The target is metallo-beta-lactamase domain-containing protein 1-like, from Metazoa, and the binder is a 94-residue minibinder.

Target sequence: MRALMTSCDVIGTMADVFVLRDGYGHEDETGTYRANCTISLIKCPAMKINVLVDTGSPWDRDFLVAKLTEHCLTPDDVTHVVGTHGHVDHIGNLNLFTSATHIVSHDIVSRGDRYTLHDFRLDNPYRIAESPRIDVIPTPGHTGRDVSVLVRAHDEENVLIAGDLFENERDLTDEKLWKDNSECPEIQAESRRRVLEFADWIIPGHGRKFRVVKK

Starting binder sequence: GREMTLDQIVMRLRFAFPDDAEFSKALSRWEFRRRHRSRSSSSSSSSSVEAFLDDEFEDLMDLYGSSSGASSSAAASMRSRVRRRAEELLEQQQ

Backbone model:
């Protein structure tokens, strides 16, 4: 079998970004809130980099391993794990990835217990890869130290893996959907505004990816 | 109303001075040290903003002053601006 593009291949700027699960969040018929986060995988074969962005909840272990196997990866093949923020539905399986550098919010930890200080600013991202460009950028507001992952191939579209900076596409027009879950809505609004200036696609924390309509 | 946490105070201070990279660095260094140190019990029964002003503000501004290379006048000005912003947060909370 040739390794070239086939009818099953992702074409264009999304060739290296895979959504392993669309997140969701809703109240069921009994009034119980049910949620799971979006889980995303970035593959950069040329650099032998595989980035997992958010790890699901503690109950997602077998699902997560199965999805990685579908992409020909074991947990040890994951080189970087990014937790967009420290809520239980996003960091539930960090322990599977003992070969990875972990970036959870602003914490950067490798080889078990080695912390690295990085001053996260939009003009000072934590760069995981150059080609495609994979940057961890600060997008605070949902919590105090949220990050997002920006993927940019040279001259290709920008994909933002946003965590709960955006709950889902509906929160673009129904602001209660994100404001009610925000530790600081005015700061989150600024983070949202800034990324909408440069992102072409957003992968939200609890919904399907959506295209940014620019003016 | 709900009392601000220290993380919320830091988030708001970082966004109050968005163009000062040296203050951002000082905040990041201060946060890193705080997360990896033993907690002192010097806090009073005051709010989190009052505890920040009492217990943490001087350490943060020492980090800024030592790393920025700014004149003593510029560092004093930034100290006053940061203190005022924290006091405004306290007033808004009440």
């Amino acid at each position: 079998m040739r390794a070239l593009m086939t009818s099953c291949d992702v074409i264009g700027t999304m060739a290296d970004v895979f959504v392993l699960r669309d997140g969701y969040g809703h109240e069921d018929e009994t009034g119980t809130y049910r949620a799971n986060c979006t889980i995303s995988l970035i593959k950069c074969p040329a650099m032998k980099i595989n980035v997992l962005v958010d790890t699901g909840s503690p109950w997602d272990r077998d699902f997560l391993v199965a999805k990685l196997t579908e992409h020909c990866l074991t947990p040890d093949d994951v080189t970087h794990v990014v937790g967009t923020h420290g809520h239980v539905d996003h960091i539930g399986n960090l322990n599977l990835f003992t070969s990875a550098t972990h970036i959870v919010s602003h914490d950067i930890v490798s080889r078990g217990d080695r912390y690295t200080l990085h001053d996260f600013r939009l003009d000072n991202p934590y760069r995981i890869a150059e080609s495609p460009r994979i940057d961890v950028i600060p997008t605070p507001g949902h919590t105090g130290r949220d990050v997002s992952v920006l993927v940019r191939a040279h001259d290709e579209e920008n994909v933002l893996i946003a965590g709960d900076l955006f709950e889902n596409e509906r929160d673009l027009t129904d602001e209660k959907l994100w404001k009610d879950n925000s530790e600081c809505p005015e700061i989150q609004a600024e983070s949202r505004r800034r990324v909408l200036e440069f992102a072409d696609w957003i992968i939200p924390g609890h919904g399907r990816k959506f295209r940014v309509v620019k003016k | 109303g709900r009392e601000m946490t220290l993380d919320q105070i830091v988030m708001r201070l970082r966004f109050a001075f968005p163009d000062d990279a040296e203050f951002s660095k000082a905040l990041s260094r201060w946060e890193f040290r705080r997360r990896h140190r033993s907690r002192s019990s010097s806090s009073s029964s005051s709010s989190s903003v009052e505890a920040f002003l009492d217990d943490e503000f001087e350490d943060l501004m020492d980090l800024y002053g030592s790393s920025s290379g700014a004149s003593s006048s510029a560092a004093a000005s930034m100290r006053s601006r940061v203190r005022r912003r924290a006091e405004e947060l306290l007033e808004q909370q009440q």

Nothing here has been tested in the laboratory: the structures, and every effect on binding, are a model's predictions.

## Variant 1: F32Y

Phe32 sits in the binder's second helix, where its ring lies against Tyr115 and Leu117 of the target. The substitution F32Y keeps the ring and adds a hydroxyl group at its tip. Does this spot accept a slightly more polar aromatic?

Prediction: a large loss. The model no longer settles on a confident placement for the variant, so there are no new contacts to read. A likely reason is that the added hydroxyl is poorly suited to a spot where the plain ring rests partly on a greasy leucine. The starting design remains the incumbent, with Phe32 in place.

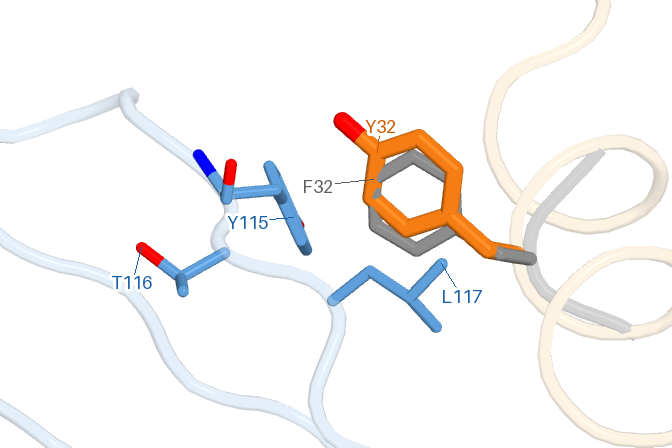
The F32Y variant laid onto the earlier design's pose, with the old side chain gray, the new one orange, and target residues Tyr115, Thr116 and Leu117 blue. Throughout, dashed lines are the polar contacts of just the one model drawn; some don't hold up in repeat predictions, and the text doesn't count them.

## Variant 2: Q8R/M11V/F15V

Three positions on the binder's first helix change together. Gln8 has only slight contact with the target's Glu183. Met11 reaches Pro140, Gly144, Cys184 and Ile187 of the target, and Phe15 lies against the target's Ile187 and Glu190. Arginine at 8 brings a positive charge near Glu183, while valine at 11 and 15 stays nonpolar but is smaller. Which matters more, the new charge or the lost bulk?

Prediction: binding is expected to be hurt badly, and again no confident pose emerges. The smaller valines probably fill less of the space that Met11 and Phe15 occupy, though the three substitutions cannot be separated here. None is carried forward.

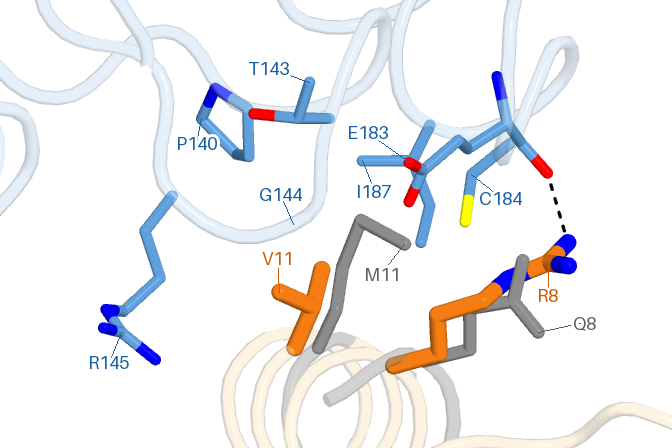
Close-up of M11V and Q8R, with target residues Pro140, Thr143, Gly144, Arg145, Glu183, Cys184 and Ile187 drawn.

## Variant 3: R29A

Arg29, on the binder's second helix, lays its long, charged side chain against the target's Leu117. R29A cuts that side chain back to a single methyl group. Is the lost contact a cost, or was the arginine a poor neighbor for leucine?

Prediction: a plain gain. Ala29 now has only a slight contact with Leu117, while the binder's Phe32 picks up a contact with Thr116 of the target. One plausible reading is that a bulky charged group gains little beside a nonpolar leucine, so a small residue serves better. R29A is kept, and the design carrying it becomes the incumbent.

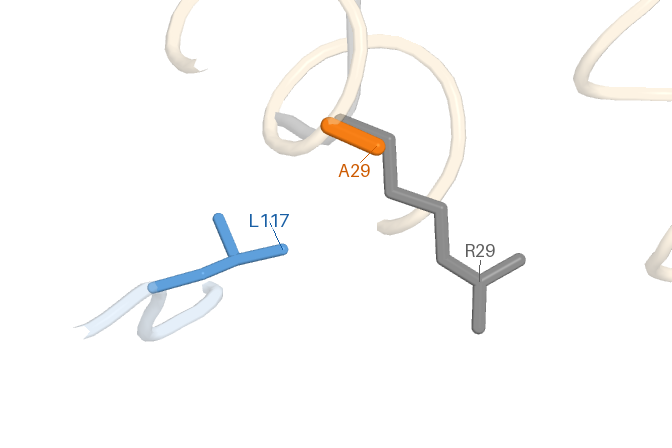
Close-up of R29A, with target residue Leu117 drawn.

## Variant 4: R12H/E31D

In the incumbent, Arg12 on the first helix lies against the target's Cys184. Glu31 on the second helix forms a salt bridge with the target's Arg145 and also rests against it. R12H replaces a long, charged side chain with a smaller ring, and E31D shortens the acid while keeping its charge. Can the binder hold on to its link with Arg145?

Prediction: the pair is expected to help, by a plain margin. Asp31 keeps the salt bridge but no longer rests against Arg145, and His12 now contacts Ile187 instead of Cys184. The binder's Arg34 also comes near Arg145, which carries the same charge. The kept charge pairing may explain why the shorter acid is tolerated, but the contacts do not show which substitution brings the gain. Both join R29A in the new incumbent.

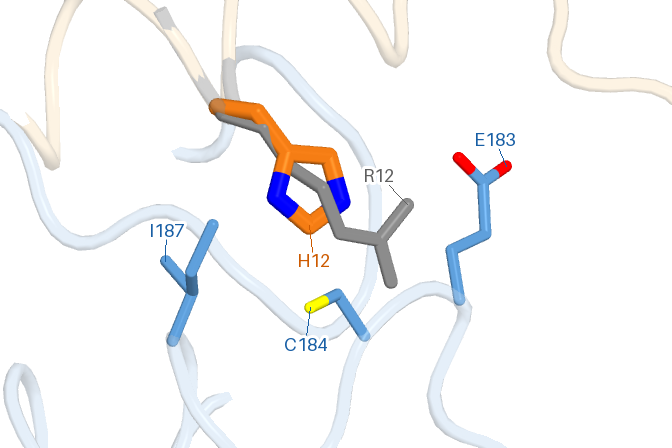
Close-up of R12H, with target residues Glu183, Cys184 and Ile187 drawn.

## Variant 5: L6A/D20E/Q92R

None of these three binder positions has a steady contact with the target. Leu6 is on the first helix, Asp20 in a loop and Gln92 on the fourth helix. L6A removes nonpolar bulk, D20E lengthens an acid, and Q92R adds a positive charge. Do substitutions away from the interface matter?

Prediction: a large loss, with the confident pose gone. The contacts do not explain it, since none of the old residues holds the target steadily. Losing the bulk of Leu6 might disturb the binder itself, but that is only a guess, and the three changes were made together. The incumbent keeps Leu6, Asp20 and Gln92.

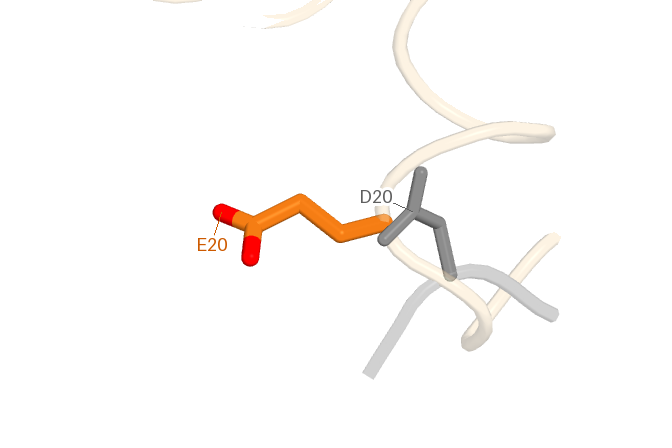
Close-up of D20E, with no target residue close enough to be drawn.

## Variant 6: F32V/R35Y

Two second-helix residues of the binder change here. Phe32 contacts the target's Tyr115 and Leu117. Arg35 forms a salt bridge with the target's Asp107 while also resting against Arg145, despite the like charge. F32V keeps a nonpolar side chain but loses the ring, and R35Y swaps a positive charge for an aromatic. Could relief from Arg145 make up for what is given up?

Prediction: binding is expected to suffer greatly, and the model finds no placement it trusts. Tyrosine has no positive charge to pair with Asp107, and valine is smaller than phenylalanine, so either change could contribute. This variant cannot divide the blame. Phe32 and Arg35 both stay.

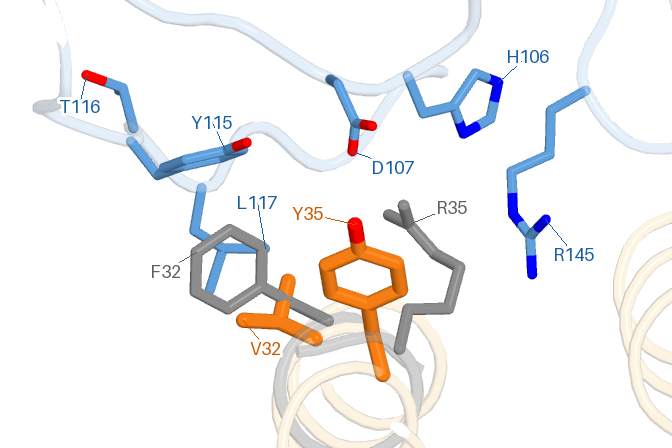
The F32V/R35Y variant laid onto the earlier design's pose, with target residues His106, Asp107, Tyr115, Thr116, Leu117 and Arg145 drawn.

## Variant 7: S24V

Ser24, on the binder's second helix, forms a hydrogen bond with the target's Asp119 and lies against Arg121. S24V is a modest change in size but a sharp one in polarity. Does this position need its hydroxyl, or would a nonpolar side chain do as well?

Prediction: a large loss, with no confident pose left to examine. Valine's side chain cannot form a hydrogen bond, so the likely cause is that the charged Asp119 loses a polar partner. Ser24 is retained.

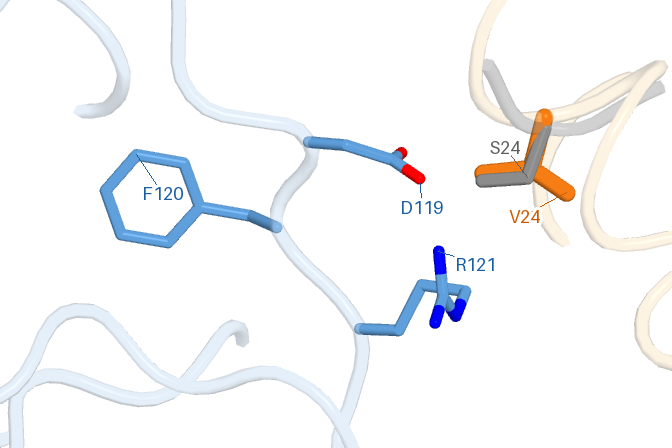
Close-up of S24V, with target residues Asp119, Phe120 and Arg121 drawn.

## Variant 8: M11L/R34Y

Met11 of the binder contacts the target's Pro140, Gly144, Cys184 and Ile187. Arg34, on the second helix, sits near the target's Arg145 with the same charge. M11L trades one nonpolar side chain for another of similar size, and R34Y takes away the like charge. Does this look like a safe pair?

Prediction: the variant is expected to hurt binding badly. Yet Leu11 touches the same four target residues as before, and Tyr34 has no steady contact with the target. The binder's Gln8 even gains a hydrogen bond to the backbone of Glu183 and a contact with Cys184. The listed contacts do not account for the loss, and the two substitutions are not separated. Met11 and Arg34 remain in the incumbent.

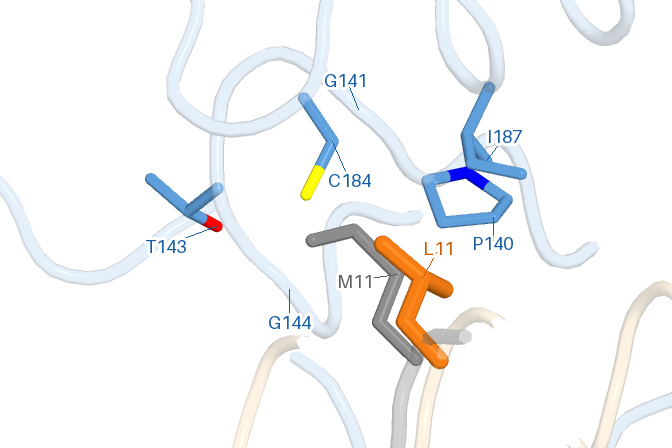
Close-up of M11L, with target residues Pro140, Gly141, Thr143, Gly144, Cys184 and Ile187 drawn.

## Variant 9: F32G

This variant returns to Phe32, the binder residue resting against the target's Tyr115 and Leu117, and changes nothing else. F32G removes the whole side chain. How much of the predicted binding depends on that one ring?

Prediction: a great deal, because the loss is large and the confident pose disappears. Glycine has no side chain to offer Tyr115 or Leu117, which is the simplest explanation. Phe32 stays.

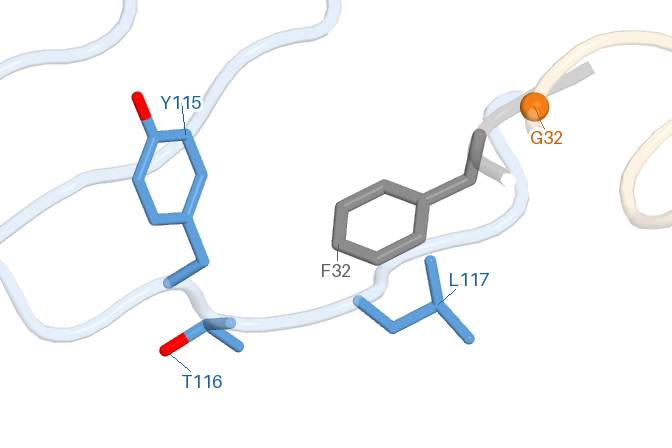
Close-up of F32G, with target residues Tyr115, Thr116 and Leu117 drawn.

## Variant 10: R35E

Arg35 of the binder lies between opposite influences on the target: a salt bridge with Asp107, and the like charge of Arg145, which it also touches. R35E reverses its charge. Glutamate could attract Arg145 but would face Asp107 with a matching negative charge. Which neighbor wins?

Prediction: the reversal is expected to hurt severely, and the model has no confident pose for it. The inference is that losing the pairing with Asp107, and putting two negative charges near each other, outweighs any attraction to Arg145. Arg35 is kept.

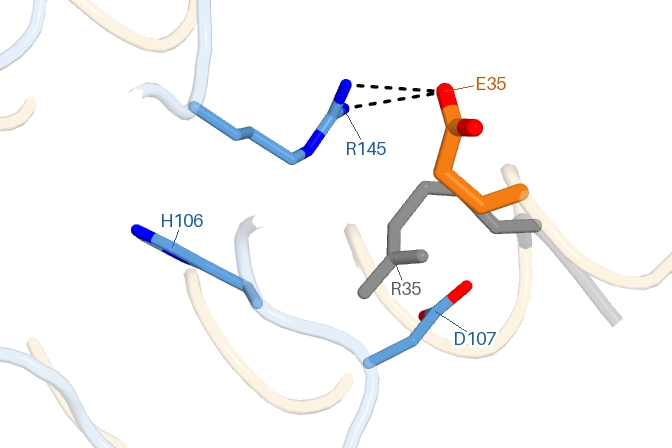
Close-up of R35E, with target residues His106, Asp107 and Arg145 drawn.

## Variant 11: Q8M/F15M

On the first helix, Gln8 of the binder has slight contact with the target's Glu183, and Phe15 lies against Ile187 and Glu190. Q8M replaces a polar side chain with a nonpolar one. F15M keeps a sizeable nonpolar side chain but loses the aromatic ring. Is bulk enough at position 15?

Prediction: a plain loss, though not a large one. Met8 still has only slight contact with Glu183, and Met15 still touches Ile187 and Glu190. With the contact partners unchanged, the list does not explain the result. Losing the ring at 15 or the polar group at 8 could each play a part. Neither substitution is adopted.

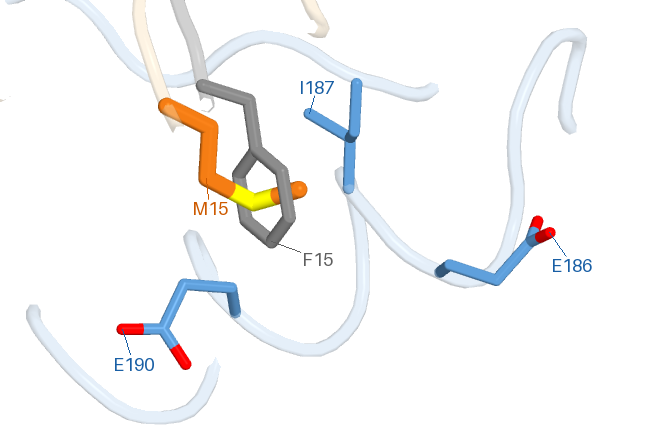
Close-up of F15M, with target residues Glu186, Ile187 and Glu190 drawn.

## Variant 12: K25R/A29S

Lys25, on the binder's second helix, rests against the target's Asp119, and its backbone forms a hydrogen bond with that same residue. Ala29 has slight contact with the target's Leu117. K25R keeps the positive charge, and A29S adds a small hydroxyl. Do such conservative substitutions register at all?

Prediction: essentially no change. Arg25 keeps both links to Asp119, though it now sits near the like-charged Arg121, and Ser29 touches Leu117 as slightly as alanine did. Retained charge at 25 and small size at 29 plausibly explain the even result. The incumbent stays as it is, with Lys25 and Ala29.

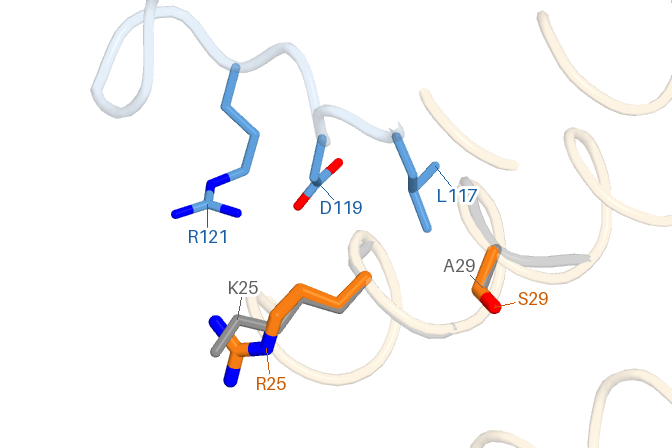
Close-up of K25R and A29S, with target residues Leu117, Asp119 and Arg121 drawn.

## Variant 13: P18E/D19K/S28T

Pro18 and Asp19 sit in a binder loop without steady contact with the target. Ser28, on the second helix, forms a hydrogen bond with the target's Asp119 and rests against it. P18E introduces a negative charge, D19K reverses one, and S28T keeps the hydroxyl while adding a methyl group. Can the loop find something to hold?

Prediction: a plain gain. Glu18 forms a salt bridge with the target's Arg194, whereas Lys19 still has no steady contact. Thr28 keeps its hydrogen bond to Asp119 and adds a contact with Leu117, and the binder's Arg14 now rests against His106. The new charge pair and the extra methyl contact are both plausible contributors, but the credit stays shared. All three substitutions enter the new incumbent, alongside R12H, R29A and E31D.

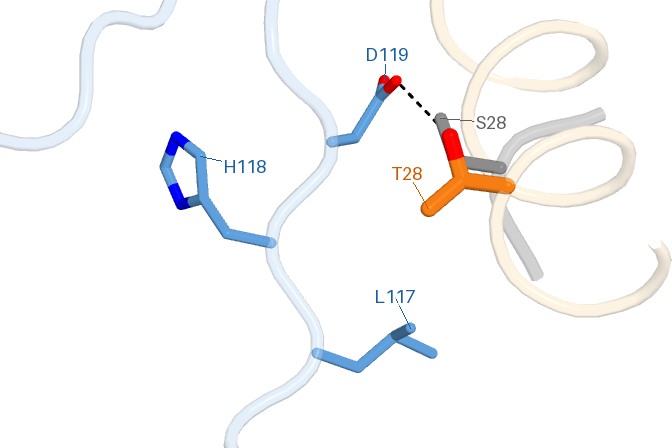
Close-up of S28T, with target residues Leu117, His118 and Asp119 drawn.

## Variant 14: A21P/E50A/R85F

Ala21, on the binder's second helix, has slight contact with the target's Asp119 and Arg121. Glu50 on the third helix and Arg85 on the fourth have no steady contact with it. A21P brings in a more rigid residue, E50A removes a charge, and R85F replaces a charge with a ring. Does any of this reach the interface?

Prediction: the variant comes out level with the incumbent. Pro21 touches the same two residues just as slightly, and Ala50 and Phe85 still have no steady contact. The unchanged contacts fit the unchanged outcome. The substitutions are not carried forward.

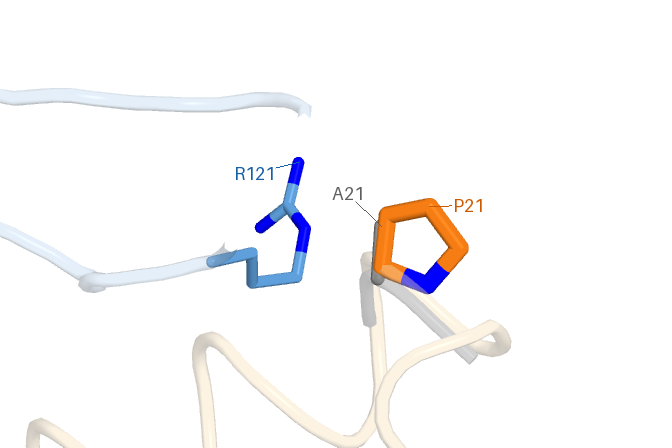
Close-up of A21P, with target residue Arg121 drawn.

## Variant 15: Y64F/S67T

Tyr64 and Ser67 both lie on the binder's third helix, without steady contact with the target. Y64F removes a hydroxyl, and S67T adds a methyl group. Is either change felt at the interface?

Prediction: no real difference. Phe64 and Thr67 also lack steady contact with the target, which fits the flat result. Tyr64 and Ser67 stay.

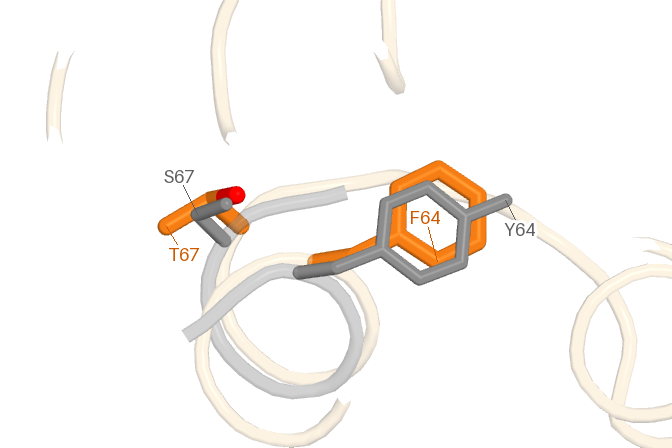
Close-up of Y64F and S67T, with no target residue close enough to be drawn.

## The final design

The best design is the one set by variant 13. It carries R12H, P18E, D19K, S28T, R29A and E31D, and its predicted gain over the starting design is large.

Final binder sequence: GREMTLDQIVMHLRFAFEKDAEFSKALTAWDFRRRHRSRSSSSSSSSSVEAFLDDEFEDLMDLYGSSSGASSSAAASMRSRVRRRAEELLEQQQ

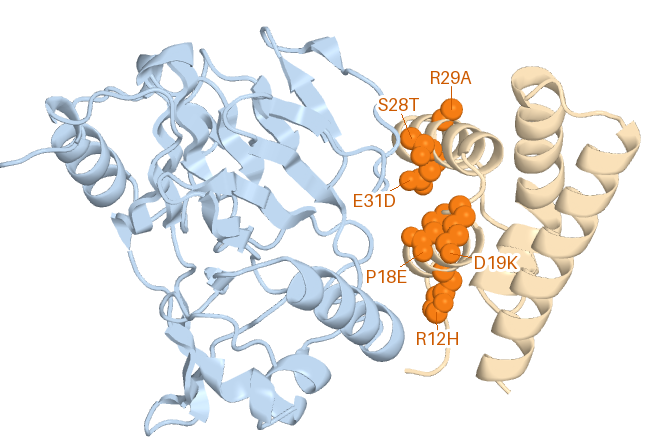
The whole final complex, with the target pale blue, the binder pale orange, and the side chains that differ from the start shown as orange spheres.

## What this target wants from a binder

The predictions favor two helices that offer different chemistry. On the second helix, position 32 calls for phenylalanine against the target's Tyr115 and Leu117. Tyrosine and glycine each bring a large predicted loss alone, and valine does so alongside another change. Position 35 favors arginine, paired with Asp107. A negative charge there is strongly disfavored, and tyrosine also fails, though only in company with F32V.

Around the target's Asp119, the predictions favor a hydroxyl at position 24, where valine hurts, and a hydroxyl at 28, where threonine belongs to a winning set. Position 25 accepts lysine or arginine. Position 29, beside Leu117, does better with alanine than arginine, and serine looks equivalent. An acid at 31 suits Arg145; aspartate there arrives in a gain shared with His12.

On the first helix, Met11 and Phe15 provide nonpolar bulk near Ile187. Every replacement tried at either position falls in a losing variant, but always with other changes, so keeping both is the cautious choice rather than a proven need. Glu18, facing Arg194, is promising on the same shared terms. Arg14 pairs with Asp119 in the final model but was never varied.

The main things to avoid are trimming or adding polarity at 32, reversing the charge at 35, and removing the hydroxyl at 24. Distance from the target is no guarantee of safety: several remote substitutions change nothing, yet L6A/D20E/Q92R is predicted to be very damaging for reasons the contacts do not reveal.